The target is large ribosomal subunit protein uL13 from Alkaliphilus metalliredigens.

Target sequence: MKSYMAKTNEVERKWFIVDAEGKTLGRLSSEIAKILTGKNKPEYTPHVDTGDFVIVVNAEKVVLTGKKLDQESYTYHTGHPGGLKQISFRRMLAEKPELLTYHAVKGMIPKTRLGRQMLKKLKVYAGENHDHEAQQPQALEL

Starting minibinder sequence: MSEKQKERFSLVVFFFIDNPPQTFEEALEDLKEFFEKYKEVTGEKVSDEEIEELAKKFYKFLKEEGYI

Structure prediction before any mutation:
């Protein structure tokens, strides 16, 4: 049977650039995941990575809702060996914003080998500068 | 654990507790991927030995606390 479904090494991939400033983390990550997985494409198939590359800039300026920012702080209870520090979303955004966006997107992609390949197409930058000008990324408005 | 290891373990819990690995092998793979990205962001390399130690402790923590 002949199919026009692409093989991974034959897929033409675009590069998109997304400005995270002013976007909520949940909305941002869900839209990015659609692009990385290729679910936004008619040739989508669950066994082939048909997705595109996504560059995120200004990840340090992403919006967390105030309720989420304060209420999802993690606290270890007494009895845990070695004791652990509480880490808030507010602190994580201030110190490691790239990791926060990366893992929000990761949570929306299947925990499979293919999903890990899709995640490699995500490039996250805290500020406005990135290293992918040669790829001529297309601006994407969310 | 050293203070640095305690901080790294806290980061692992922060990022993985809501969708935890179900097996030790999955925990190890999750943490290897995490610390590769961590190195890209922070410049700090975490040895394969420390990653395995953290994965063992995290997997034990998940089982003992009932997350898995």
């Amino acid at each position: 049977m002949k199919s026009y479904m692409a093989k991974t090494n034959e897929v033409e991939r675009k590069w998109f650039i997304v400005d995270a400033e002013g976007k909520t983390l949940g909305r941002l990550s869900s839209e990015i995941a659609k692009i990385l997985t290729g679910k936004n494409k008619p040739e989508y198939t669950p066994h082939v990575d048909t997705g595109d590359f996504v560059i995120v800039v200004n990840a340090e300026k992403v919006v967390l809702t105030g309720k989420k920012l304060d209420q999802e702080s993690y606290t270890y209870h007494t009895g845990h060996p070695g004791g652990l520090k509480q880490i808030s979303f507010r602190r994580m955004l201030a110190e490691k914003p790239e990791l926060l966006t990366y893992h929000a997107v990761k949570g929306m992609i299947p925990k499979t080998r293919l999903g890990r390949q899709m995640l490699k197409k995500l490039k996250v930058y805290a500020g406005e500068n990135h290293d992918h000008e040669a790829q001529q990324p297309q601006a994407l408005e969310l | 654990m050293s203070e640095k290891q305690k901080e790294r373990f806290s980061l692992v819990v922060f990022f993985f507790i809501d969708n935890p690995p179900q097996t030790f092998e999955e925990a190890l793979e999750d943490l290897k991927e995490f610390f590769e990205k961590y190195k890209e962001v922070t410049g700090e390399k975490v040895s394969d030995e420390e990653i395995e130690e953290l994965a063992k402790k995290f997997y034990k923590f998940l089982k003992e606390e009932g997350y898995i």

Every structure and every effect on binding described here is computed, not measured.

What happens when the binder's glutamate 7 changes to glutamine and its glutamate 29 to lysine?

Prediction: The variant is far less likely to bind, by the model, and cannot be placed reliably on the target. Glu7, in helix 1, has no lasting contact to lose, but Glu29, in helix 2, forms a salt bridge with target Arg116. Lysine could repel that arginine, although neither replacement is tested alone.

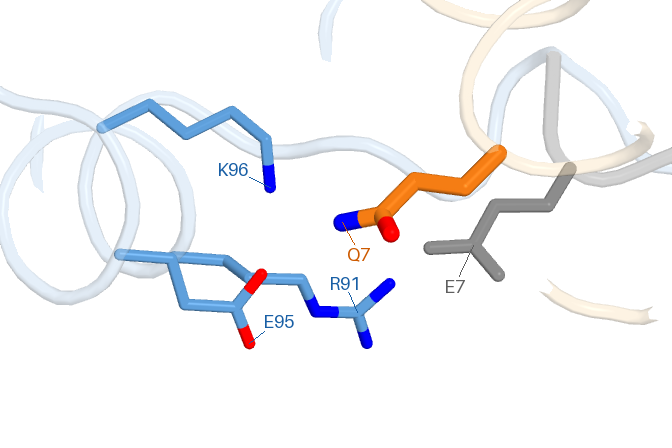
Glutamate 7 to glutamine, with the old side chain in gray, the new one in orange, and target Arg91, Glu95 and Lys96 in blue. The close-ups each come from a single predicted structure, whose polar contacts are dashed; the text goes by what most predictions agree on, which may be fewer bonds.

How does changing phenylalanine 14 to leucine, in the binder's first helix, affect the design?

Prediction: Predicted affinity falls sharply. Phe14 lies against target Ile87, Ser88, Phe89 and Met92, whereas the leucine variant finds no dependable binding position. Leucine is also hydrophobic, so this patch seems to need the size or flat shape of the ring.

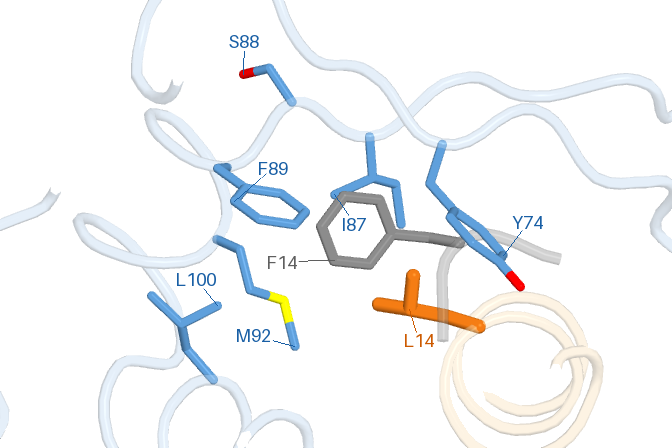
Phenylalanine 14 to leucine, shown with target residues including Ile87, Phe89 and Met92.

What follows from changing lysine 37 to isoleucine in the binder's second helix?

Prediction: The modelled interface improves greatly, and this variant becomes the working design. Lys37 rests on target Leu99 and Tyr102, while Ile37 keeps only Tyr102. Binder Leu11 gains target Lys96 and Leu99, and binder Phe14 gains His103, although binder Phe15 leaves Met92 and Leu99, and binder Glu33 loses its hydrogen bond to Tyr102. A compact, uncharged side chain may let the helices settle better on this largely nonpolar surface.

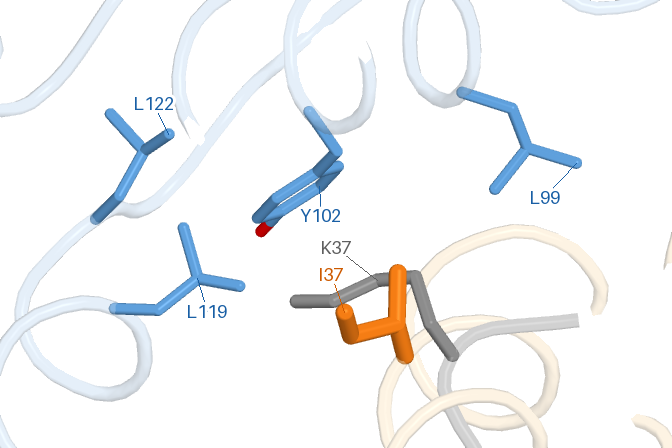
Lysine 37 to isoleucine, with target Leu99, Tyr102, Leu119 and Leu122.

In the binder's loop after helix 1, what does asparagine 19 to aspartate do?

Prediction: Predicted affinity is essentially unchanged, so Asn19 stays. Both residues make a backbone hydrogen bond to target Lys111, and aspartate adds a salt bridge to it. Charge pairs exposed to water often contribute little, which may apply here.

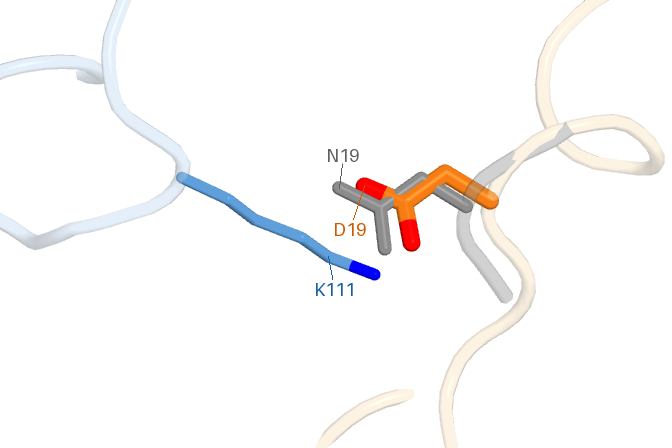
Asparagine 19 to aspartate, beside target Lys111.

What if the binder's phenylalanine 15 changes to aspartate and its asparagine 19 to glutamate?

Prediction: By the model, binding becomes much less likely, and no trustworthy complex emerges. In the working design, Phe15 in helix 1 sits against target Tyr102, His103 and Lys106, while Asn19 has its backbone bond to target Lys111. Trading a large interface ring for a small charge is the likelier cause, though the two effects are not separated.

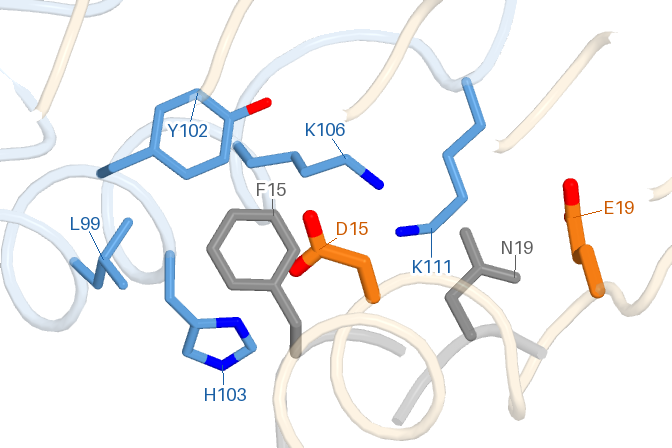
Phenylalanine 15 to aspartate and asparagine 19 to glutamate, with target Leu99, Tyr102, His103, Lys106 and Lys111.

How does the binder respond to serine 10 to asparagine, in helix 1?

Prediction: The modelled interface holds steady, and Ser10 is retained. Serine lies against target Ile87, while asparagine only grazes Tyr76, Lys85 and Ile87. Either small polar residue appears acceptable.

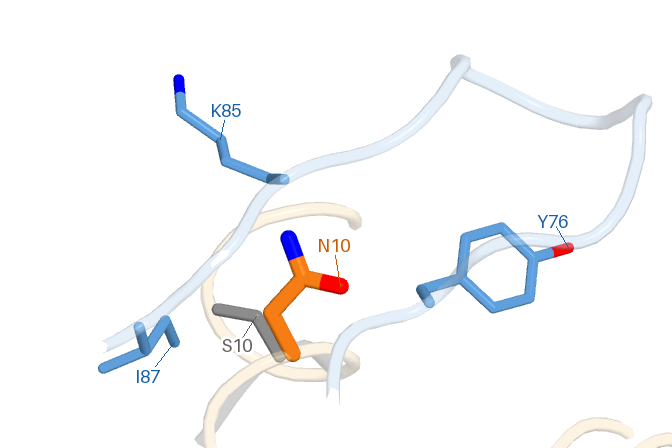
Serine 10 to asparagine, near target Tyr76, Lys85 and Ile87.

What comes of pairing lysine 6 to proline, in the binder's first helix, with proline 20 to lysine, in its loop?

Prediction: There is a large fall in predicted affinity. Lys6 has no regular partner and Pro6 just brushes target Tyr76, while Lys20 loses Pro20's faint contact with target Lys111. Binder Phe15 trades target Tyr102 and Lys106 for Leu99, which binder Leu11 loses. Proline restricts the backbone, so adding one to a helix or removing one from a loop could disturb the binding face.

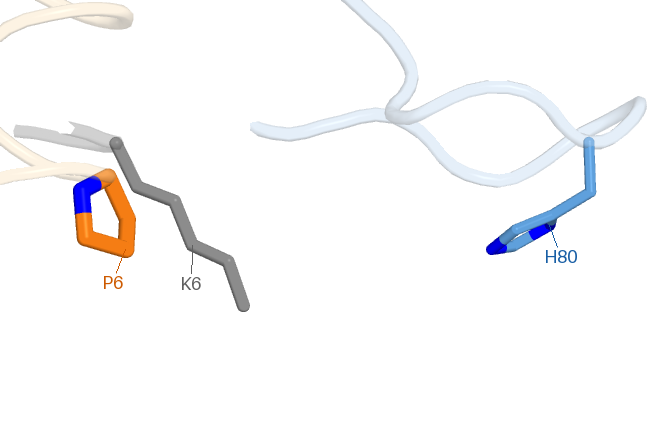
Lysine 6 to proline, with target His80.

What is the effect of leucine 11 to tyrosine in the binder's first helix?

Prediction: Predicted affinity rises, and Tyr11 joins the working design. Tyrosine keeps leucine's contacts with target Met92, Lys96 and Leu99, reaches Ile87 and hydrogen bonds to Glu95. A ring with a polar tip seems to suit this nonpolar patch and its charged rim. Binder Glu40 also gains bonds to target Tyr102 and Lys123, and binder Thr42 meets target Lys96, which loses its salt bridge with binder Glu7.

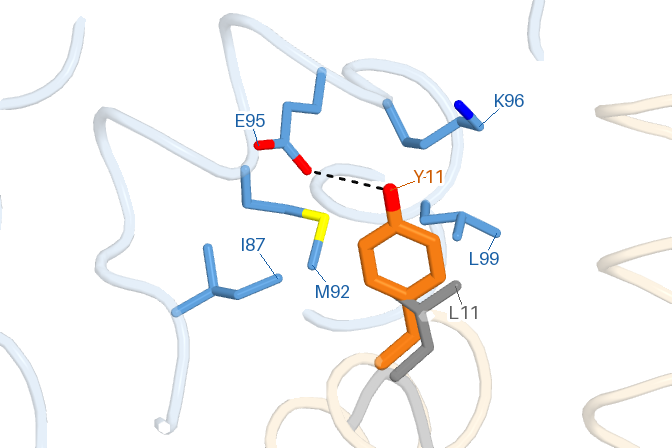
Leucine 11 to tyrosine, among target Ile87, Met92, Glu95, Lys96 and Leu99.

How do glutamate 33 to phenylalanine and glutamate 40 to proline, both in the binder's second helix, fare together?

Prediction: The modelled interface deteriorates. Glu33 pairs with target Lys106 and leans on Arg116, whereas Phe33 lies on Leu119 and Lys120. Pro40 gives up the hydrogen bond to target Tyr102 and the salt bridge with Lys123. The binder shifts, and despite some new contacts, its Tyr11 loses target Glu95 and its Phe14 loses Phe89 and Leu100. Lost charge pairs or a proline-strained helix could be responsible.

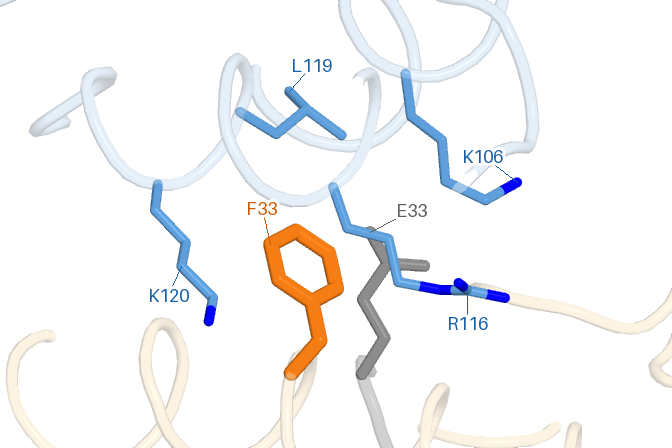
Glutamate 33 to phenylalanine, with target Lys106, Arg116, Leu119 and Lys120.

What about glutamate 29 to glutamine with glutamate 36 to threonine, on the same binder helix?

Prediction: The variant is about as likely to bind, by the model, and is not adopted. Gln29 keeps only a glancing contact with target Arg116 in place of a salt bridge, and Thr36 loses the bridge to target Lys120. Neither charge pair appears essential.

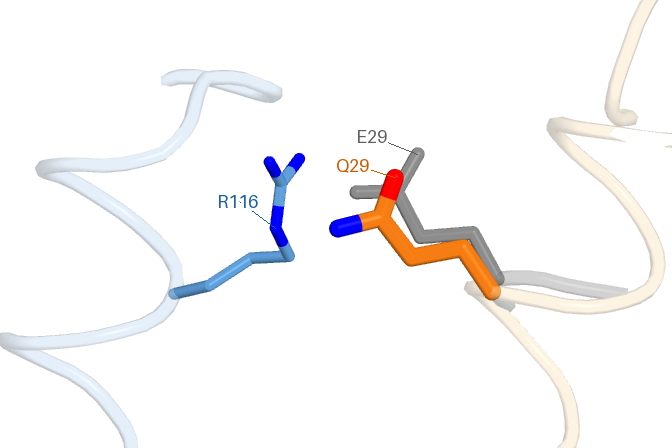
Glutamate 29 to glutamine in the paired variant, beside target Arg116.

And what does the binder's glutamate 29 to glutamine do alone?

Prediction: Predicted affinity stays level, and Glu29 remains. The salt bridge with target Arg116 again dwindles to a light touch. This suggests that the earlier Lys29 variant suffers from something beyond the missing bridge, such as the reversed charge or the accompanying Gln7.

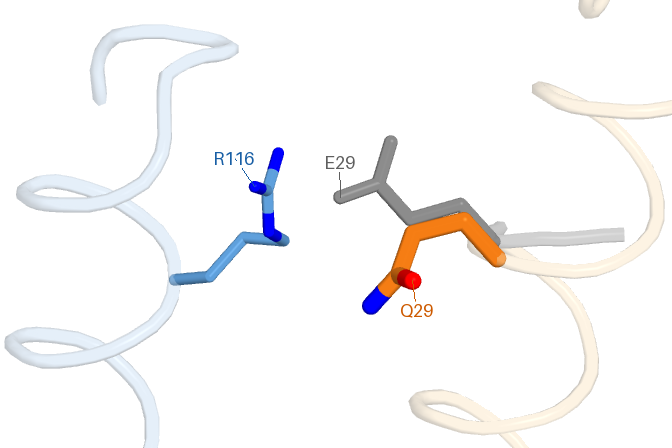
Glutamate 29 to glutamine alone, beside target Arg116.

Back in the binder's loop, what results from proline 21 to tyrosine?

Prediction: The modelled interface deteriorates severely. Pro21 only skims target Lys111, and tyrosine finds no stable partner. Farther away, binder Phe14 trades target His103 for Ser88, and binder Phe15 moves from Tyr102 and Lys106 to Met92 and Leu99. The proline may matter by holding the loop in a shape that positions helix 1.

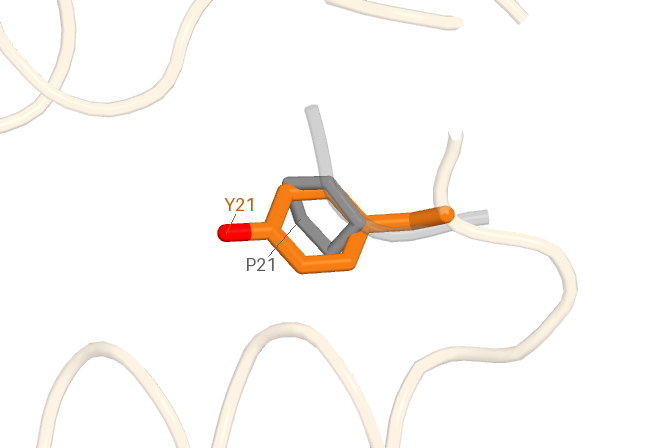
Proline 21 to tyrosine, with the old binder overlaid on the new pose and no target residue near enough to draw.

What does lysine 6 to threonine do near the start of the binder?

Prediction: Predicted affinity hardly moves, so Lys6 stays. Marginal contacts with target Gly82 and Leu84 give way to equally marginal ones with Tyr76 and Lys85. The lysine side chain seems to contribute little.

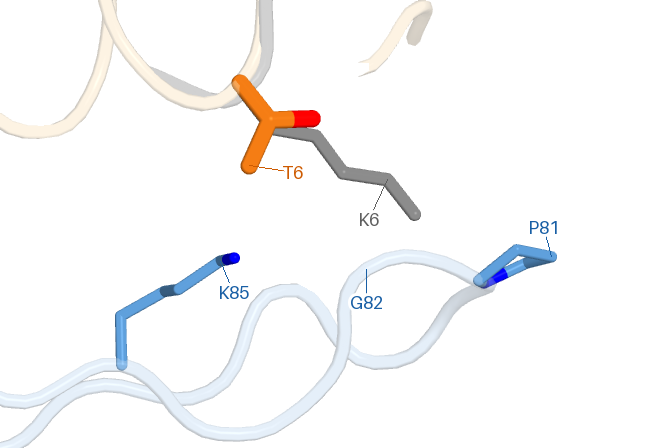
Lysine 6 to threonine, near target Pro81, Gly82 and Lys85.

What happens with glutamate 33 to aspartate and glutamate 36 to aspartate in the binder's second helix?

Prediction: This variant is more likely to bind, by the model, and both replacements enter the working design. Position 33 switches its salt bridge from target Lys106 to Arg116, while position 36 loses its bridge to target Lys120. The shorter acid may fit Arg116 better, but the contacts do not clearly explain the gain, and neither replacement can be credited alone.

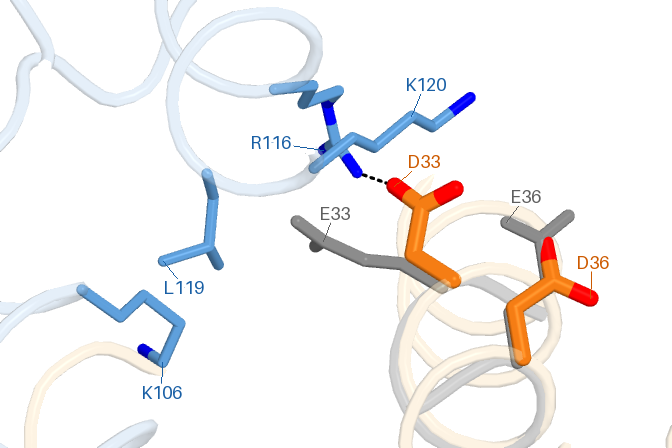
Glutamate 33 to aspartate and glutamate 36 to aspartate, with target Lys106, Arg116, Leu119 and Lys120.

How does the binder fare with phenylalanine 15 to leucine?

Prediction: Predicted affinity falls steeply. The ring spans target Tyr102, His103 and Lys106, but leucine reaches only His103. Binder Ser10 also loses target Ile87, and binder Val41 loses Leu99 and Tyr102. As at position 14, hydrophobic character alone appears insufficient.

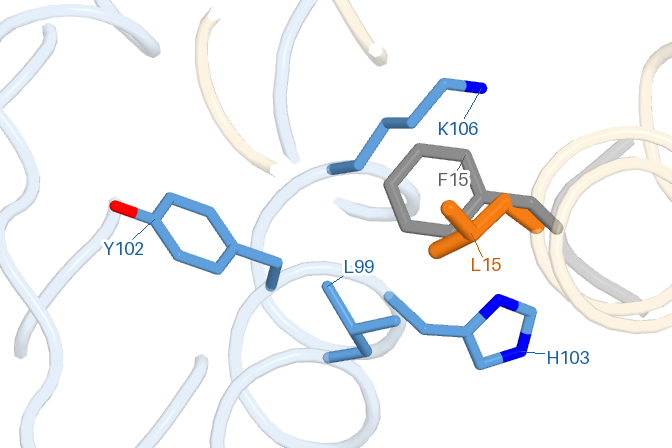
Phenylalanine 15 to leucine, with target Leu99, Tyr102, His103 and Lys106.

In the binder's second helix, what follows from phenylalanine 34 to isoleucine?

Prediction: The model makes binding far less likely. Phe34 rests against target Leu99, a contact isoleucine does not maintain. Binder Tyr11 loses target Glu95 and Leu99, and binder Phe15 slips from Tyr102 to Leu99. The ring at 34 may brace these residues as well as touch the target.

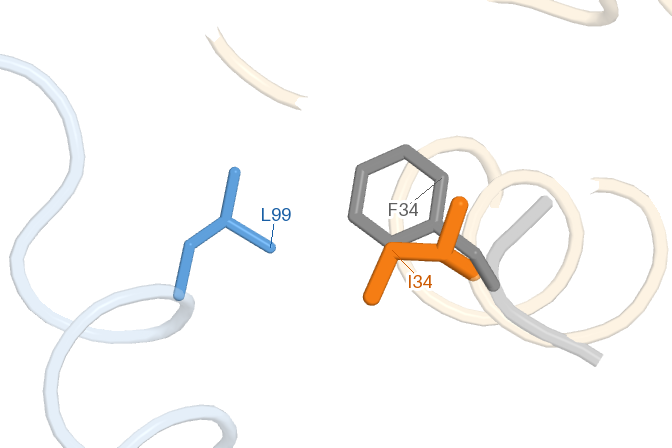
Phenylalanine 34 to isoleucine, with target Leu99.

What is the result of phenylalanine 9 to leucine in the binder's first helix?

Prediction: The modelled interface is about as good as before, and Phe9 is kept. Phenylalanine contacts target Tyr76, whereas leucine contacts target Leu84, as binder Phe61 now does too. One nonpolar contact apparently substitutes for another.

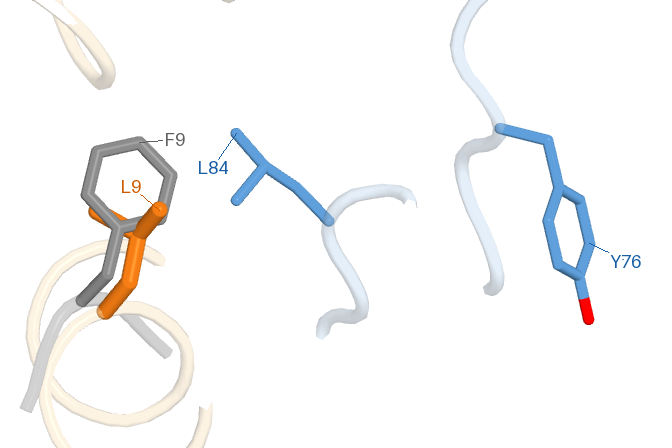
Phenylalanine 9 to leucine, with target Tyr76 and Leu84.

At the end of that binder helix, what does phenylalanine 16 to histidine do?

Prediction: Little changes in predicted affinity, and Phe16 stays. Its ring lies along target Lys106, which the smaller, more polar histidine scarcely reaches. That contact therefore seems a minor one.

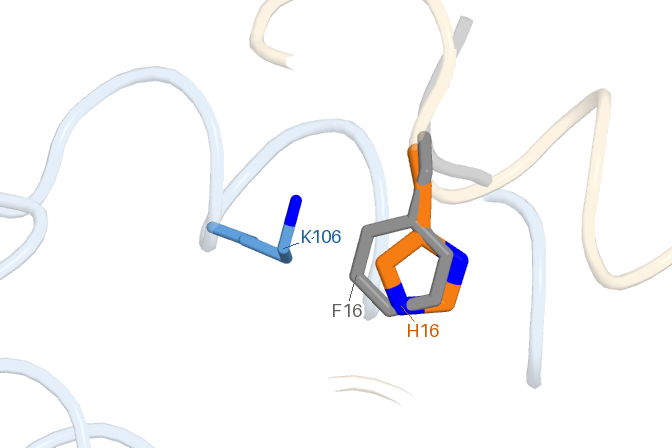
Phenylalanine 16 to histidine, beside target Lys106.

What if the binder's isoleucine 37 changes to tryptophan?

Prediction: Predicted affinity falls by a wide margin. Tryptophan keeps target Tyr102 and adds Glu98 and Leu99, but binder Val41 loses target Leu99, binder Phe14 loses Leu100, and binder Glu26 loses its salt bridge with Lys111. The bulky ring probably gains its own contacts at the expense of the wider fit.

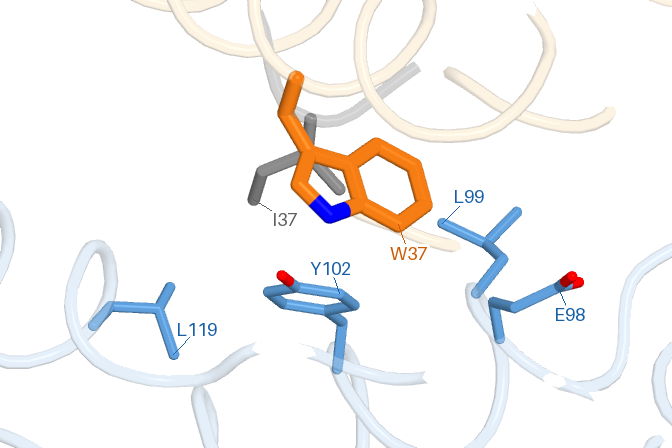
Isoleucine 37 to tryptophan, with target Glu98, Leu99, Tyr102 and Leu119.

The best design overall combines leucine 11 to tyrosine, glutamate 33 to aspartate, glutamate 36 to aspartate and lysine 37 to isoleucine. Its predicted affinity is far above that of the starting design, and its interface is modelled with confidence.

Final sequence: MSEKQKERFSYVVFFFIDNPPQTFEEALEDLKDFFDIYKEVTGEKVSDEEIEELAKKFYKFLKEEGYI

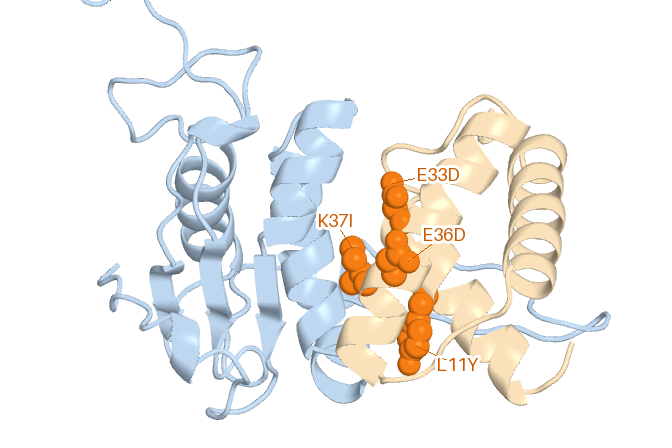
The whole final complex, with the target in pale blue, the binder in pale orange and the side chains that differ from the start as orange spheres.

Against this target, the predictions favor an aromatic core on the binder. Phe14 covers target Phe89, Met92, Leu100 and His103, Phe15 covers target Tyr102, His103 and Lys106, and Phe34 meets target Leu99. Tyrosine is preferred to leucine at binder position 11, where it combines nonpolar contact with a hydrogen bond to target Glu95. At position 37, beside target Tyr102, compact isoleucine does much better than lysine or tryptophan.

Around that core, the favored design sets acidic side chains against the target's basic ones: binder Glu26, Glu29, Asp30 and Asp33 face the patch formed by target Lys111 and Arg116, and binder Glu40 faces target Lys123. Aspartates at 33 and 36 are preferred as a pair, though adding or removing a salt bridge often changes little. Binder positions 6, 9, 10, 16, 19 and 29 each tolerate a mild replacement.

The predictions argue against swapping the core phenylalanines for smaller side chains, crowding position 37 or replacing the loop's Pro21 with tyrosine. Prolines within the helices, loss of Pro20 and a positive charge facing target Arg116 also look unfavorable, although that evidence comes only from paired replacements.